Changing a nanobody against a LytTR family protein

The target is a LytTR family DNA-binding domain-containing protein from Bacillaceae, possibly just one domain of it. The site spans helices, a strand and loops, mixing aromatic and aliphatic side chains with several lysines.

Target sequence: ATIPSMSGHRGATALKTKSLQKDDIFVERTGRSTTIVTTTGDIQTYQTLNELKGDLAEKDFIRSHRSFIINIHYIKNFSAYAKNSFIVSFEGTDKKAMMTKQQLEYFKKYYF

Starting nanobody: EVQLVESGGGLVQAGGSLRLSCVASGIIISYRQMAWYRQPPGNERDWVATIWLDMTKYADSVKGRFTVSRDNAKNTLYLQMNSLEPEDTATYYCWDDRDDIWGQGTLVTVSS

The predicted pose of the binder on its target:
Amino acid sequence: ATIPSMSGHRGATALKTKSLQKDDIFVERTGRSTTIVTTTGDIQTYQTLNELKGDLAEKDFIRSHRSFIINIHYIKNFSAYAKNSFIVSFEGTDKKAMMTKQQLEYFKKYYF
Amino acid sequence: EVQLVESGGGLVQAGGSLRLSCVASGIIISYRQMAWYRQPPGNERDWVATIWLDMTKYADSVKGRFTVSRDNAKNTLYLQMNSLEPEDTATYYCWDDRDDIWGQGTLVTVSS
């Protein structure tokens, strides 16, 4: 059975022109589907990361990796994972995202 | 609701040291961008230092003498001030970037 409160997808622009919200923690693209991790639960959509990124406030979100967009206000930690990548942990969820070394350097230069 | 309360100010001779504290309530500061500012008598408020995650930066006038840090268990921001000069005399304020919250300030007077 589907989640009781959500019979459709938010990211199909059925709800609003605004794609990402203040309480969205991060976004992950897996195959053809996109998961938006929020403080109140996950939302599934078929929107791409480029479609979602196009409408969000630039200073609140960063495209951290080809498969992730993260909210800078929820970052707890960056942990080395591989030569050029980091695991990102968050306040508000146990789920993790990824950040490339290039994007971490960009974050430190332009967001700090 | 949200409060930042500074303490630790006082009178100190030039060359001395002080540690200022900023205790936060109503927010968790562990991962937030936080800063110290100071307002010399009769002057405007000047930036002193900023901390965010593991990153710090300092005004040129205090580099090497002041250190910003925090204790996440106590939800407290610190400013360690060494090698104090009369020009450091000011009311010192802590600031939370996310919600634009200021403390009431703590007065530091450095005598020659």

Numbering runs sequentially along each chain, without an antibody scheme. All structures and shifts in binding here come from computation, not experiment.

At the start, the binder's CDR2 residues Thr50, Trp52, Leu53, Met55 and Lys57 cover a largely hydrophobic target patch that includes Ile75, Phe78, Phe107 and Phe112. Binder Tyr31 (CDR1) lies against target Lys76, and binder Arg98 (CDR3) against target His73. Each design is built from and compared with the best so far, called the reference.

With methionine in place of Gln33 and arginine in place of Asp97, the nanobody is expected to be a stronger binder, and it becomes the reference. Gln33 only grazes target Phe112, whereas methionine settles against it and target Phe107. Asp97 has no steady partner, but arginine hydrogen bonds to the target backbone at Lys59 and Tyr111. Either the added hydrophobic contact or the new bonds could be responsible.

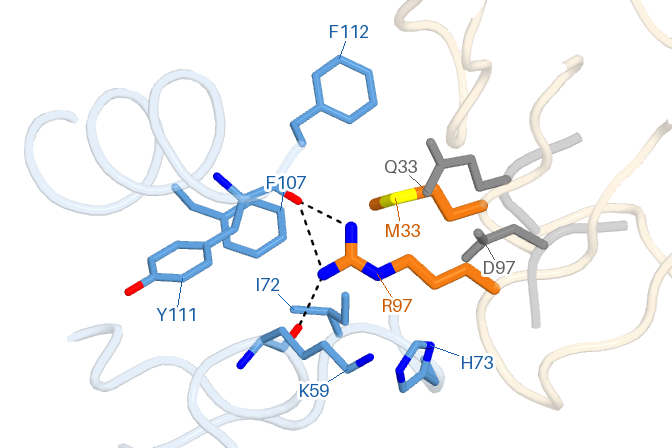
Methionine in place of Gln33 and arginine in place of Asp97, old side chains gray and new ones orange, with target residues including Lys59, Phe107, Tyr111 and Phe112 in blue. Here and below, any dashes link polar atoms that lie close in one sampled model; only those that persist from model to model count as bonds in the text.

Threonine in place of Tyr31 is expected to give a comparable binder, so the reference stays. The smaller side chain keeps target Lys76 but loses target Glu91, which suggests that the latter contact is dispensable.

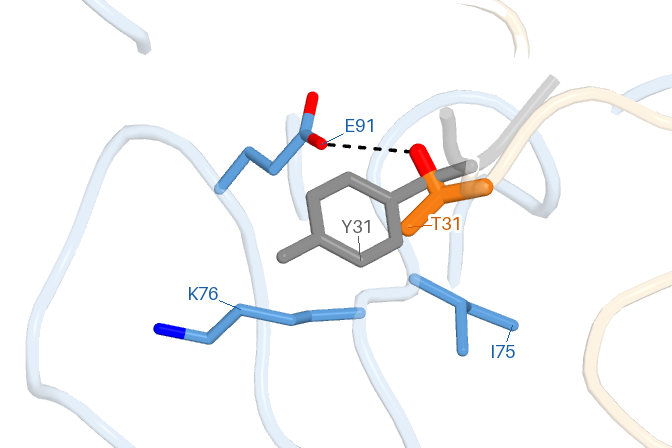
Threonine in place of Tyr31, near target Lys76 and Glu91.

A design with valine in place of Tyr31 and leucine in place of Arg97 is expected to be a far weaker binder. It cannot be placed reliably on the target, so its contacts are unknown. Leucine's side chain cannot make arginine's hydrogen bonds, a plausible cause, though valine may contribute.

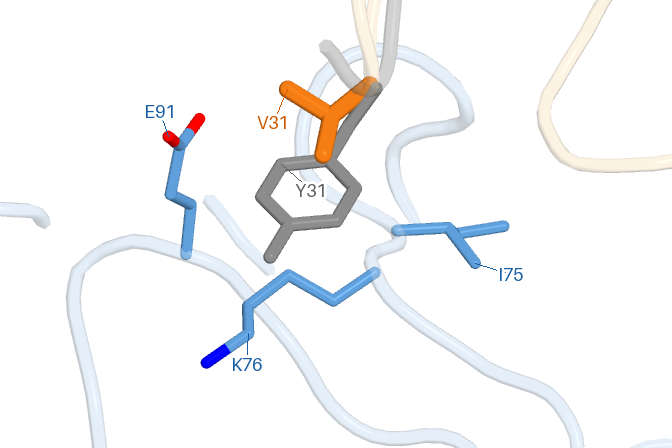
Valine in place of Tyr31, overlaid on the reference pose near target Lys76 and Glu91.

Putting arginine in place of Thr56 and lysine in place of Arg98 leaves expected binding about level, and neither is kept. Position 56 only brushes target Phe112 either way. Lysine stays against target His73 but lacks Arg98's hydrogen bond to target Tyr74, apparently at little cost.

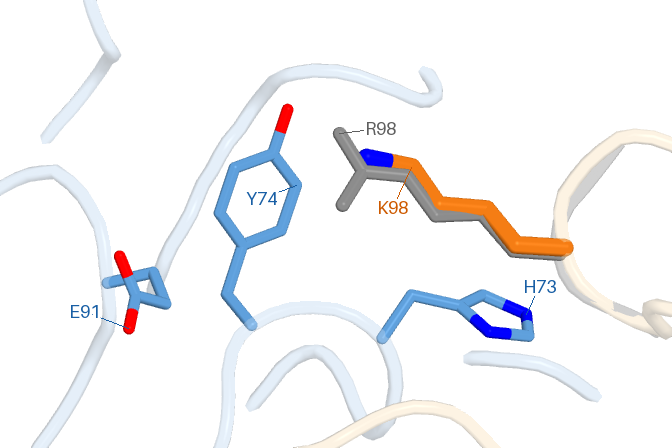
Lysine in place of Arg98, near target His73, Tyr74 and Glu91.

Isoleucine in place of Leu53 is expected to make neither a stronger nor a weaker binder, and leucine stays. The isomer gives up target Lys76 but still touches target Ile75 and Phe78, so it seems to do the same hydrophobic job.

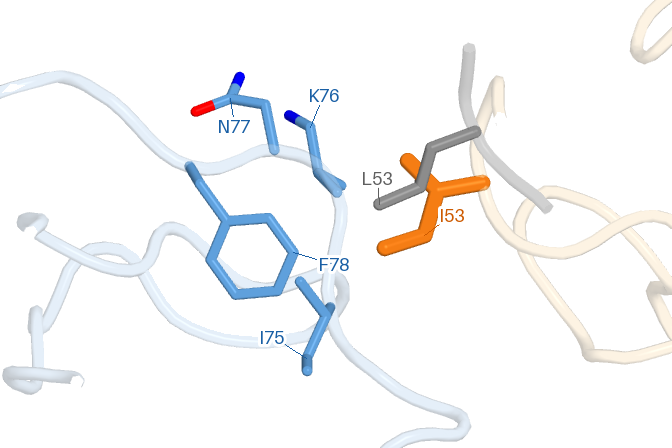
Isoleucine in place of Leu53, near target Ile75, Lys76 and Phe78.

With proline in place of Tyr31 and tyrosine in place of Thr56, a weaker binder is expected. Proline retains target Glu91, but both it and binder Leu53 are out of contact with target Lys76, while position 56 remains marginal. That loss, or proline's constraint on the loop, may be the cost.

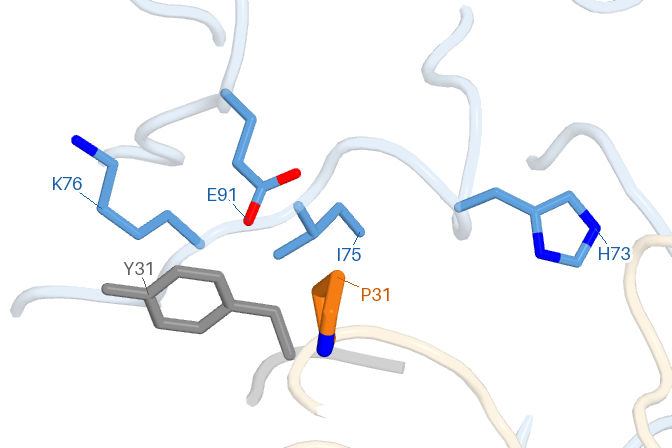
Proline in place of Tyr31, near target Lys76 and Glu91.

Lysine in place of Tyr31 with tyrosine in place of Asp99 is expected to bind about as well as the reference, which stands. Lysine trades the ring's packing for a hydrogen bond to the backbone of target Lys76, and position 99 loses its salt bridge with target Lys22. New bonds from binder Lys57 to the target backbone may compensate.

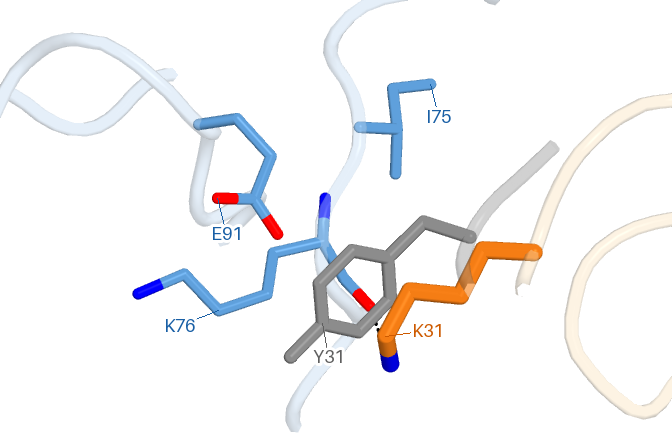
Lysine in place of Tyr31, near target Lys76 and Glu91.

Threonine in place of both Ile28 and Ser30 is expected to yield a stronger binder, and both changes carry forward. Neither CDR1 position touches the target steadily before or after, so any effect is presumably indirect. Elsewhere, binder Met55 reaches target Phe78, and binder Lys57 and Arg98 bond to the target backbone at Lys108 and His73, respectively. Meanwhile, binder Leu53 leaves target Ile75, and binder Asp99 loses its salt bridge.

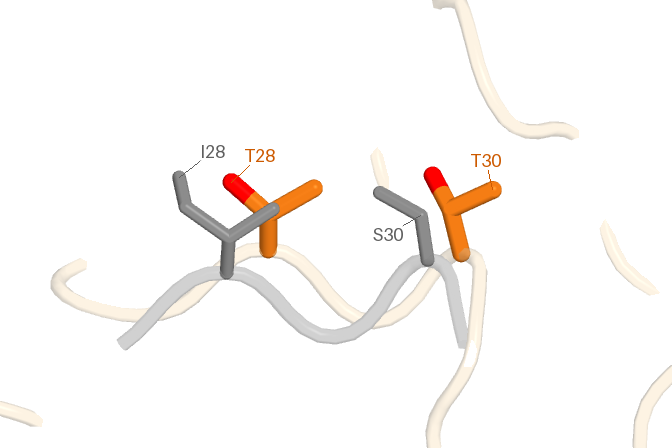
Threonine in place of Ile28 and Ser30, with no target residue close enough to draw.

Phenylalanine in place of Arg97 plus asparagine in place of Asp99 is expected to make a much weaker binder. The ring rests on target Ile72, His73 and Tyr111 but forfeits arginine's backbone hydrogen bonds. Position 99 has no steady contact in either form, which suggests that packing at 97 is a poor substitute for those bonds.

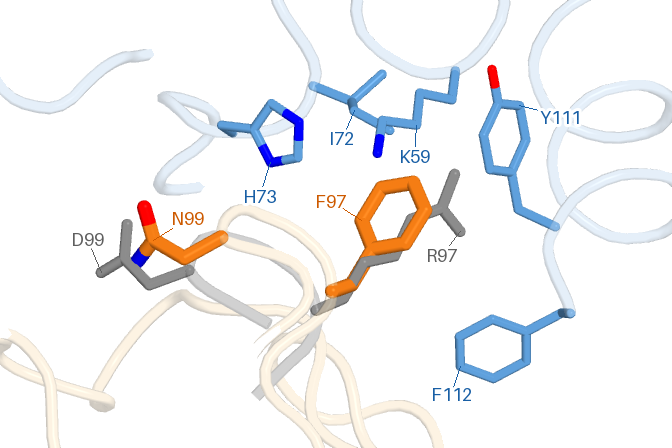
Phenylalanine in place of Arg97 and asparagine in place of Asp99, with target Lys59, Ile72, His73 and Tyr111.

The design with tyrosine in place of Met55 and histidine in place of Arg98 is expected to be a weaker binder. Tyrosine misses target Leu104, which the flexible methionine reaches. Histidine still hydrogen bonds to target His73, but loses arginine's bond to that residue's backbone and its salt bridge with target Glu91. Either change could matter.

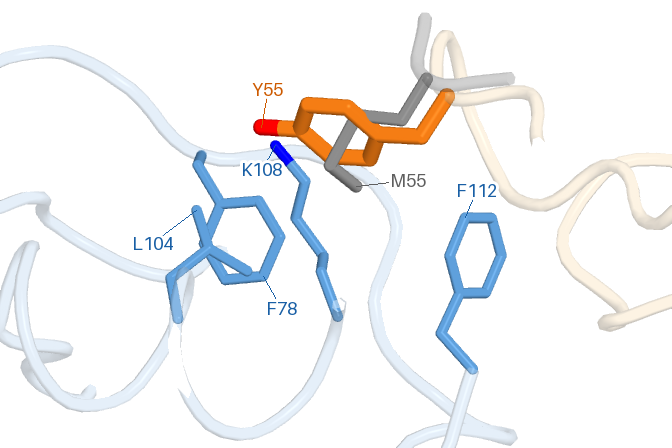
Tyrosine in place of Met55, near target Phe78, Leu104, Lys108 and Phe112.

With aspartate in place of Met55 and tyrosine in place of Arg97, the expectation is a far weaker binder. The short, charged aspartate loses the hydrophobic target residues Phe78 and Leu104. Tyrosine leans on target His73 without arginine's backbone bonds, so both changes look poorly matched to their surroundings.

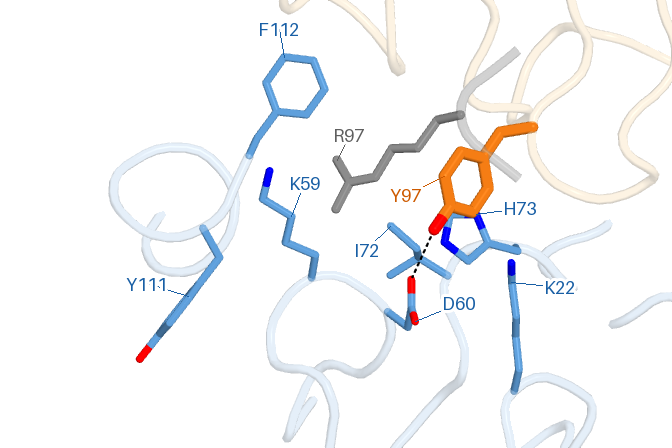
Tyrosine in place of Arg97, near target Lys59, His73 and Tyr111.

Methionine in place of Lys57 together with leucine in place of Arg97 is expected to produce a much weaker binder. No trustworthy model of the complex emerges. Both changes remove positively charged donors to the target backbone, a likely explanation that the contacts cannot confirm.

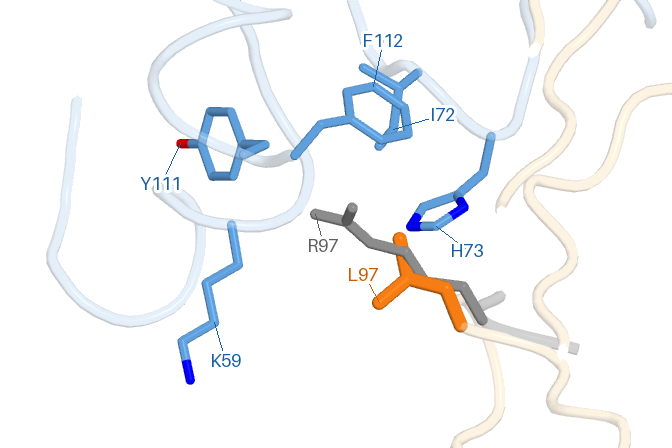
Leucine in place of Arg97, with target Lys59 and Tyr111.

Given glycine in place of Tyr31 and glutamine in place of Leu53, the nanobody is expected to be a far weaker binder. Glycine hardly reaches target Lys76 and loses target Glu91. Glutamine keeps target Phe78 and adds a bond to the backbone of target Lys76. A looser CDR1, or a polar group beside the hydrophobic patch, may outweigh that bond.

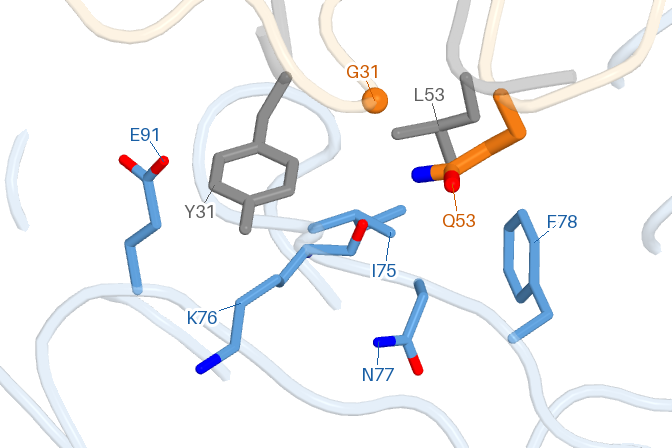
Glycine in place of Tyr31 and glutamine in place of Leu53, near target Lys76, Phe78 and Glu91.

Arginine in place of Leu53, on its own, is expected to give a weaker binder. It hydrogen bonds to target Asn77 and the backbone of target Lys76, but neither it nor binder Met55 now touches target Phe78. Hydrophobic cover seems worth more here than extra polar bonds.

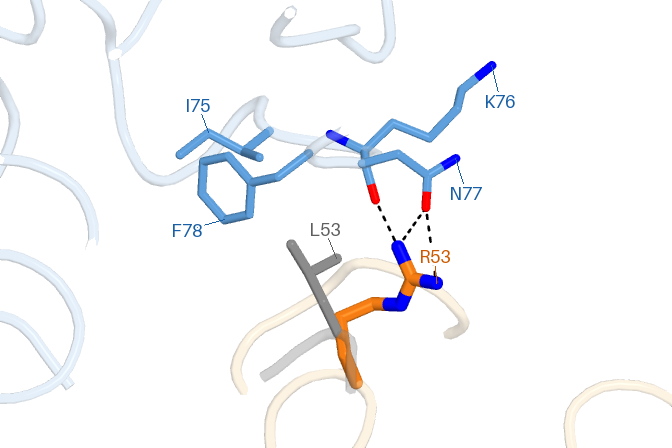
Arginine in place of Leu53, near target Lys76, Asn77 and Phe78.

For tryptophan in place of Tyr31 with tyrosine in place of Arg98, a much weaker binder is expected. Tryptophan keeps the same partners, so suspicion falls on position 98. Tyrosine there engages target Lys22 and still touches target His73, but loses the bond to the latter's backbone and the salt bridge with target Glu91.

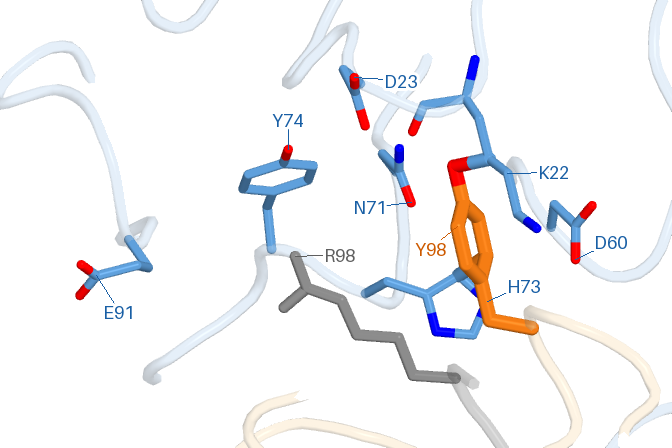
Tyrosine in place of Arg98, near target Lys22, His73 and Glu91.

Phenylalanine in place of Trp52 is expected to make a stronger binder, and this design becomes the reference. The smaller ring keeps target Ile75, Phe107 and Phe112 while releasing target Ile72 and Phe78, and binder Met33 gains target Tyr111. It may simply fit the patch better, although the contacts alone do not establish why.

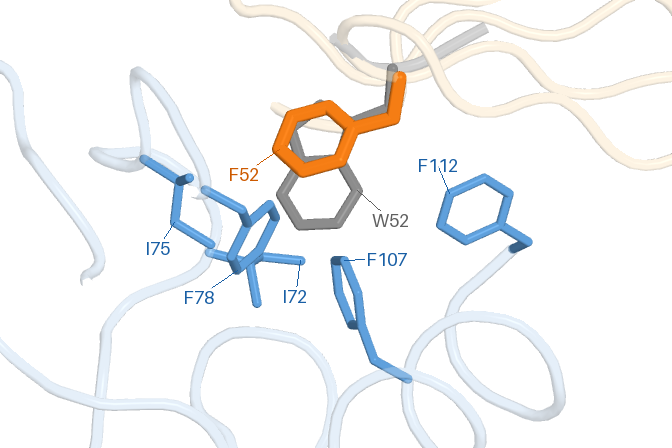
Phenylalanine in place of Trp52, among target Ile72, Ile75, Phe78, Phe107 and Phe112.

Combining asparagine in place of Lys57 with tyrosine in place of Arg98 is expected to give a far weaker binder. Asparagine still touches target Phe112 but seems too short to bond to the target backbone at Lys108 and Lys109. Tyrosine again drops the backbone bond at target His73.

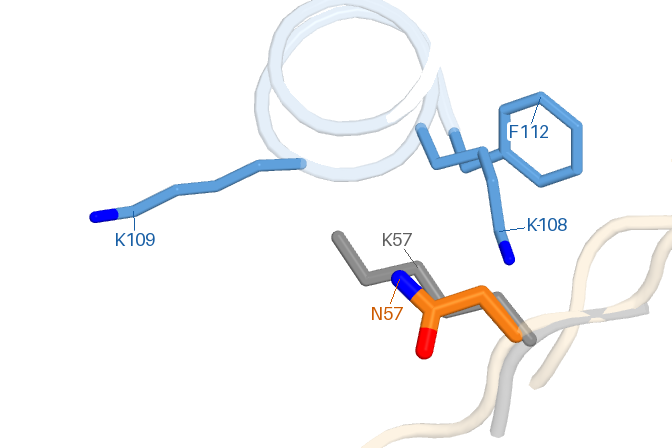
Asparagine in place of Lys57, near target Lys108, Lys109 and Phe112.

With phenylalanine in place of Tyr31, an equivalent binder is expected, and tyrosine stays. Both rings lie against target Lys76 and Glu91, so the hydroxyl appears to add little.

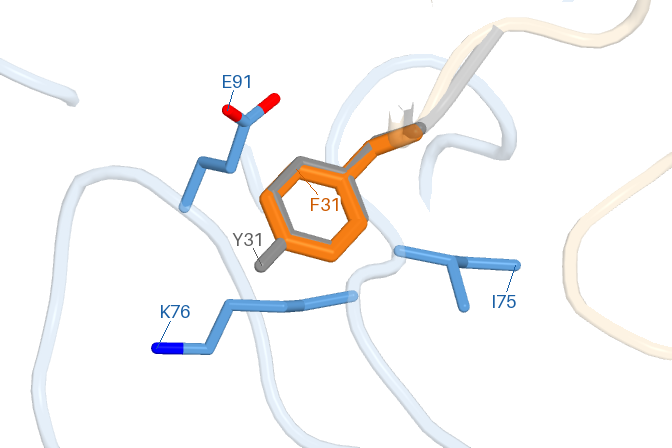
Phenylalanine in place of Tyr31, near target Lys76 and Glu91.

A design carrying methionine in place of Thr50 and tyrosine in place of Arg98 is expected to be a much weaker binder. Methionine touches target Phe112 but lacks the hydroxyl to bond to its backbone. Tyrosine bonds to target Lys22 and Tyr74 instead of the backbone of target His73. Several packing contacts elsewhere also disappear, and the new bonds apparently cannot cover these losses.

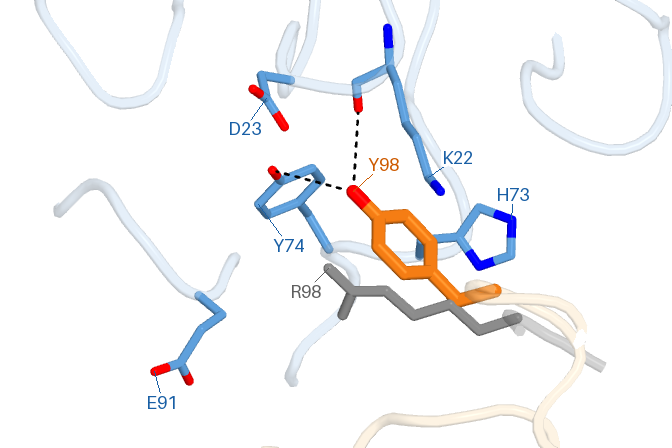
Tyrosine in place of Arg98, near target Lys22, His73 and Tyr74.

The best design overall has threonine in place of Ile28 and Ser30, methionine in place of Gln33, phenylalanine in place of Trp52 and arginine in place of Asp97. It is expected to be a far stronger binder than the start, with a confidently modelled interface.

Final sequence: EVQLVESGGGLVQAGGSLRLSCVASGITITYRMMAWYRQPPGNERDWVATIFLDMTKYADSVKGRFTVSRDNAKNTLYLQMNSLEPEDTATYYCWDRRDDIWGQGTLVTVSS

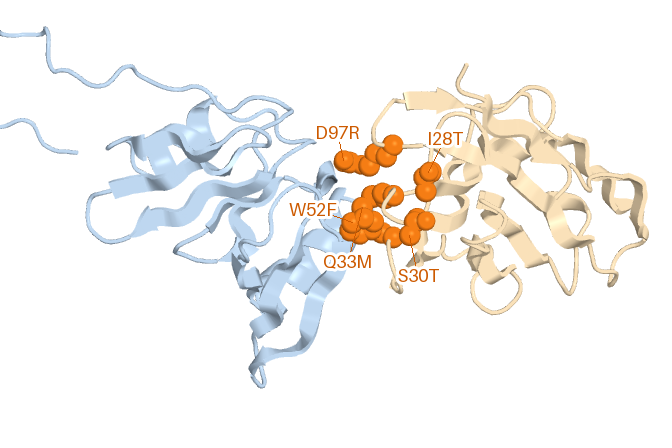
The final complex, target pale blue and binder pale orange, with side chains that differ from the start as orange spheres.

The predictions favor a hydrophobic center, with binder Met33, Phe52, Leu53 and Met55 covering target Ile75, Phe78, Leu104, Phe107, Tyr111 and Phe112. Phenylalanine is preferred over tryptophan at binder position 52, and leucine or isoleucine over polar residues at 53. Around that center, they favor donors to the target backbone: binder Thr50, Lys57, Arg97 and Arg98, with lysine apparently tolerated at 98. The threonine pair at 28 and 30 helps without steady contact, and position 31 accepts tyrosine, phenylalanine or threonine.

They argue against leucine or aromatic residues at binder position 97, tyrosine or histidine at 98, aspartate or tyrosine at 55, glycine or proline at 31, and giving up Thr50 or Lys57. Each of those warnings comes from paired changes, so the recurring ones, at 97 and 98, are the most convincing.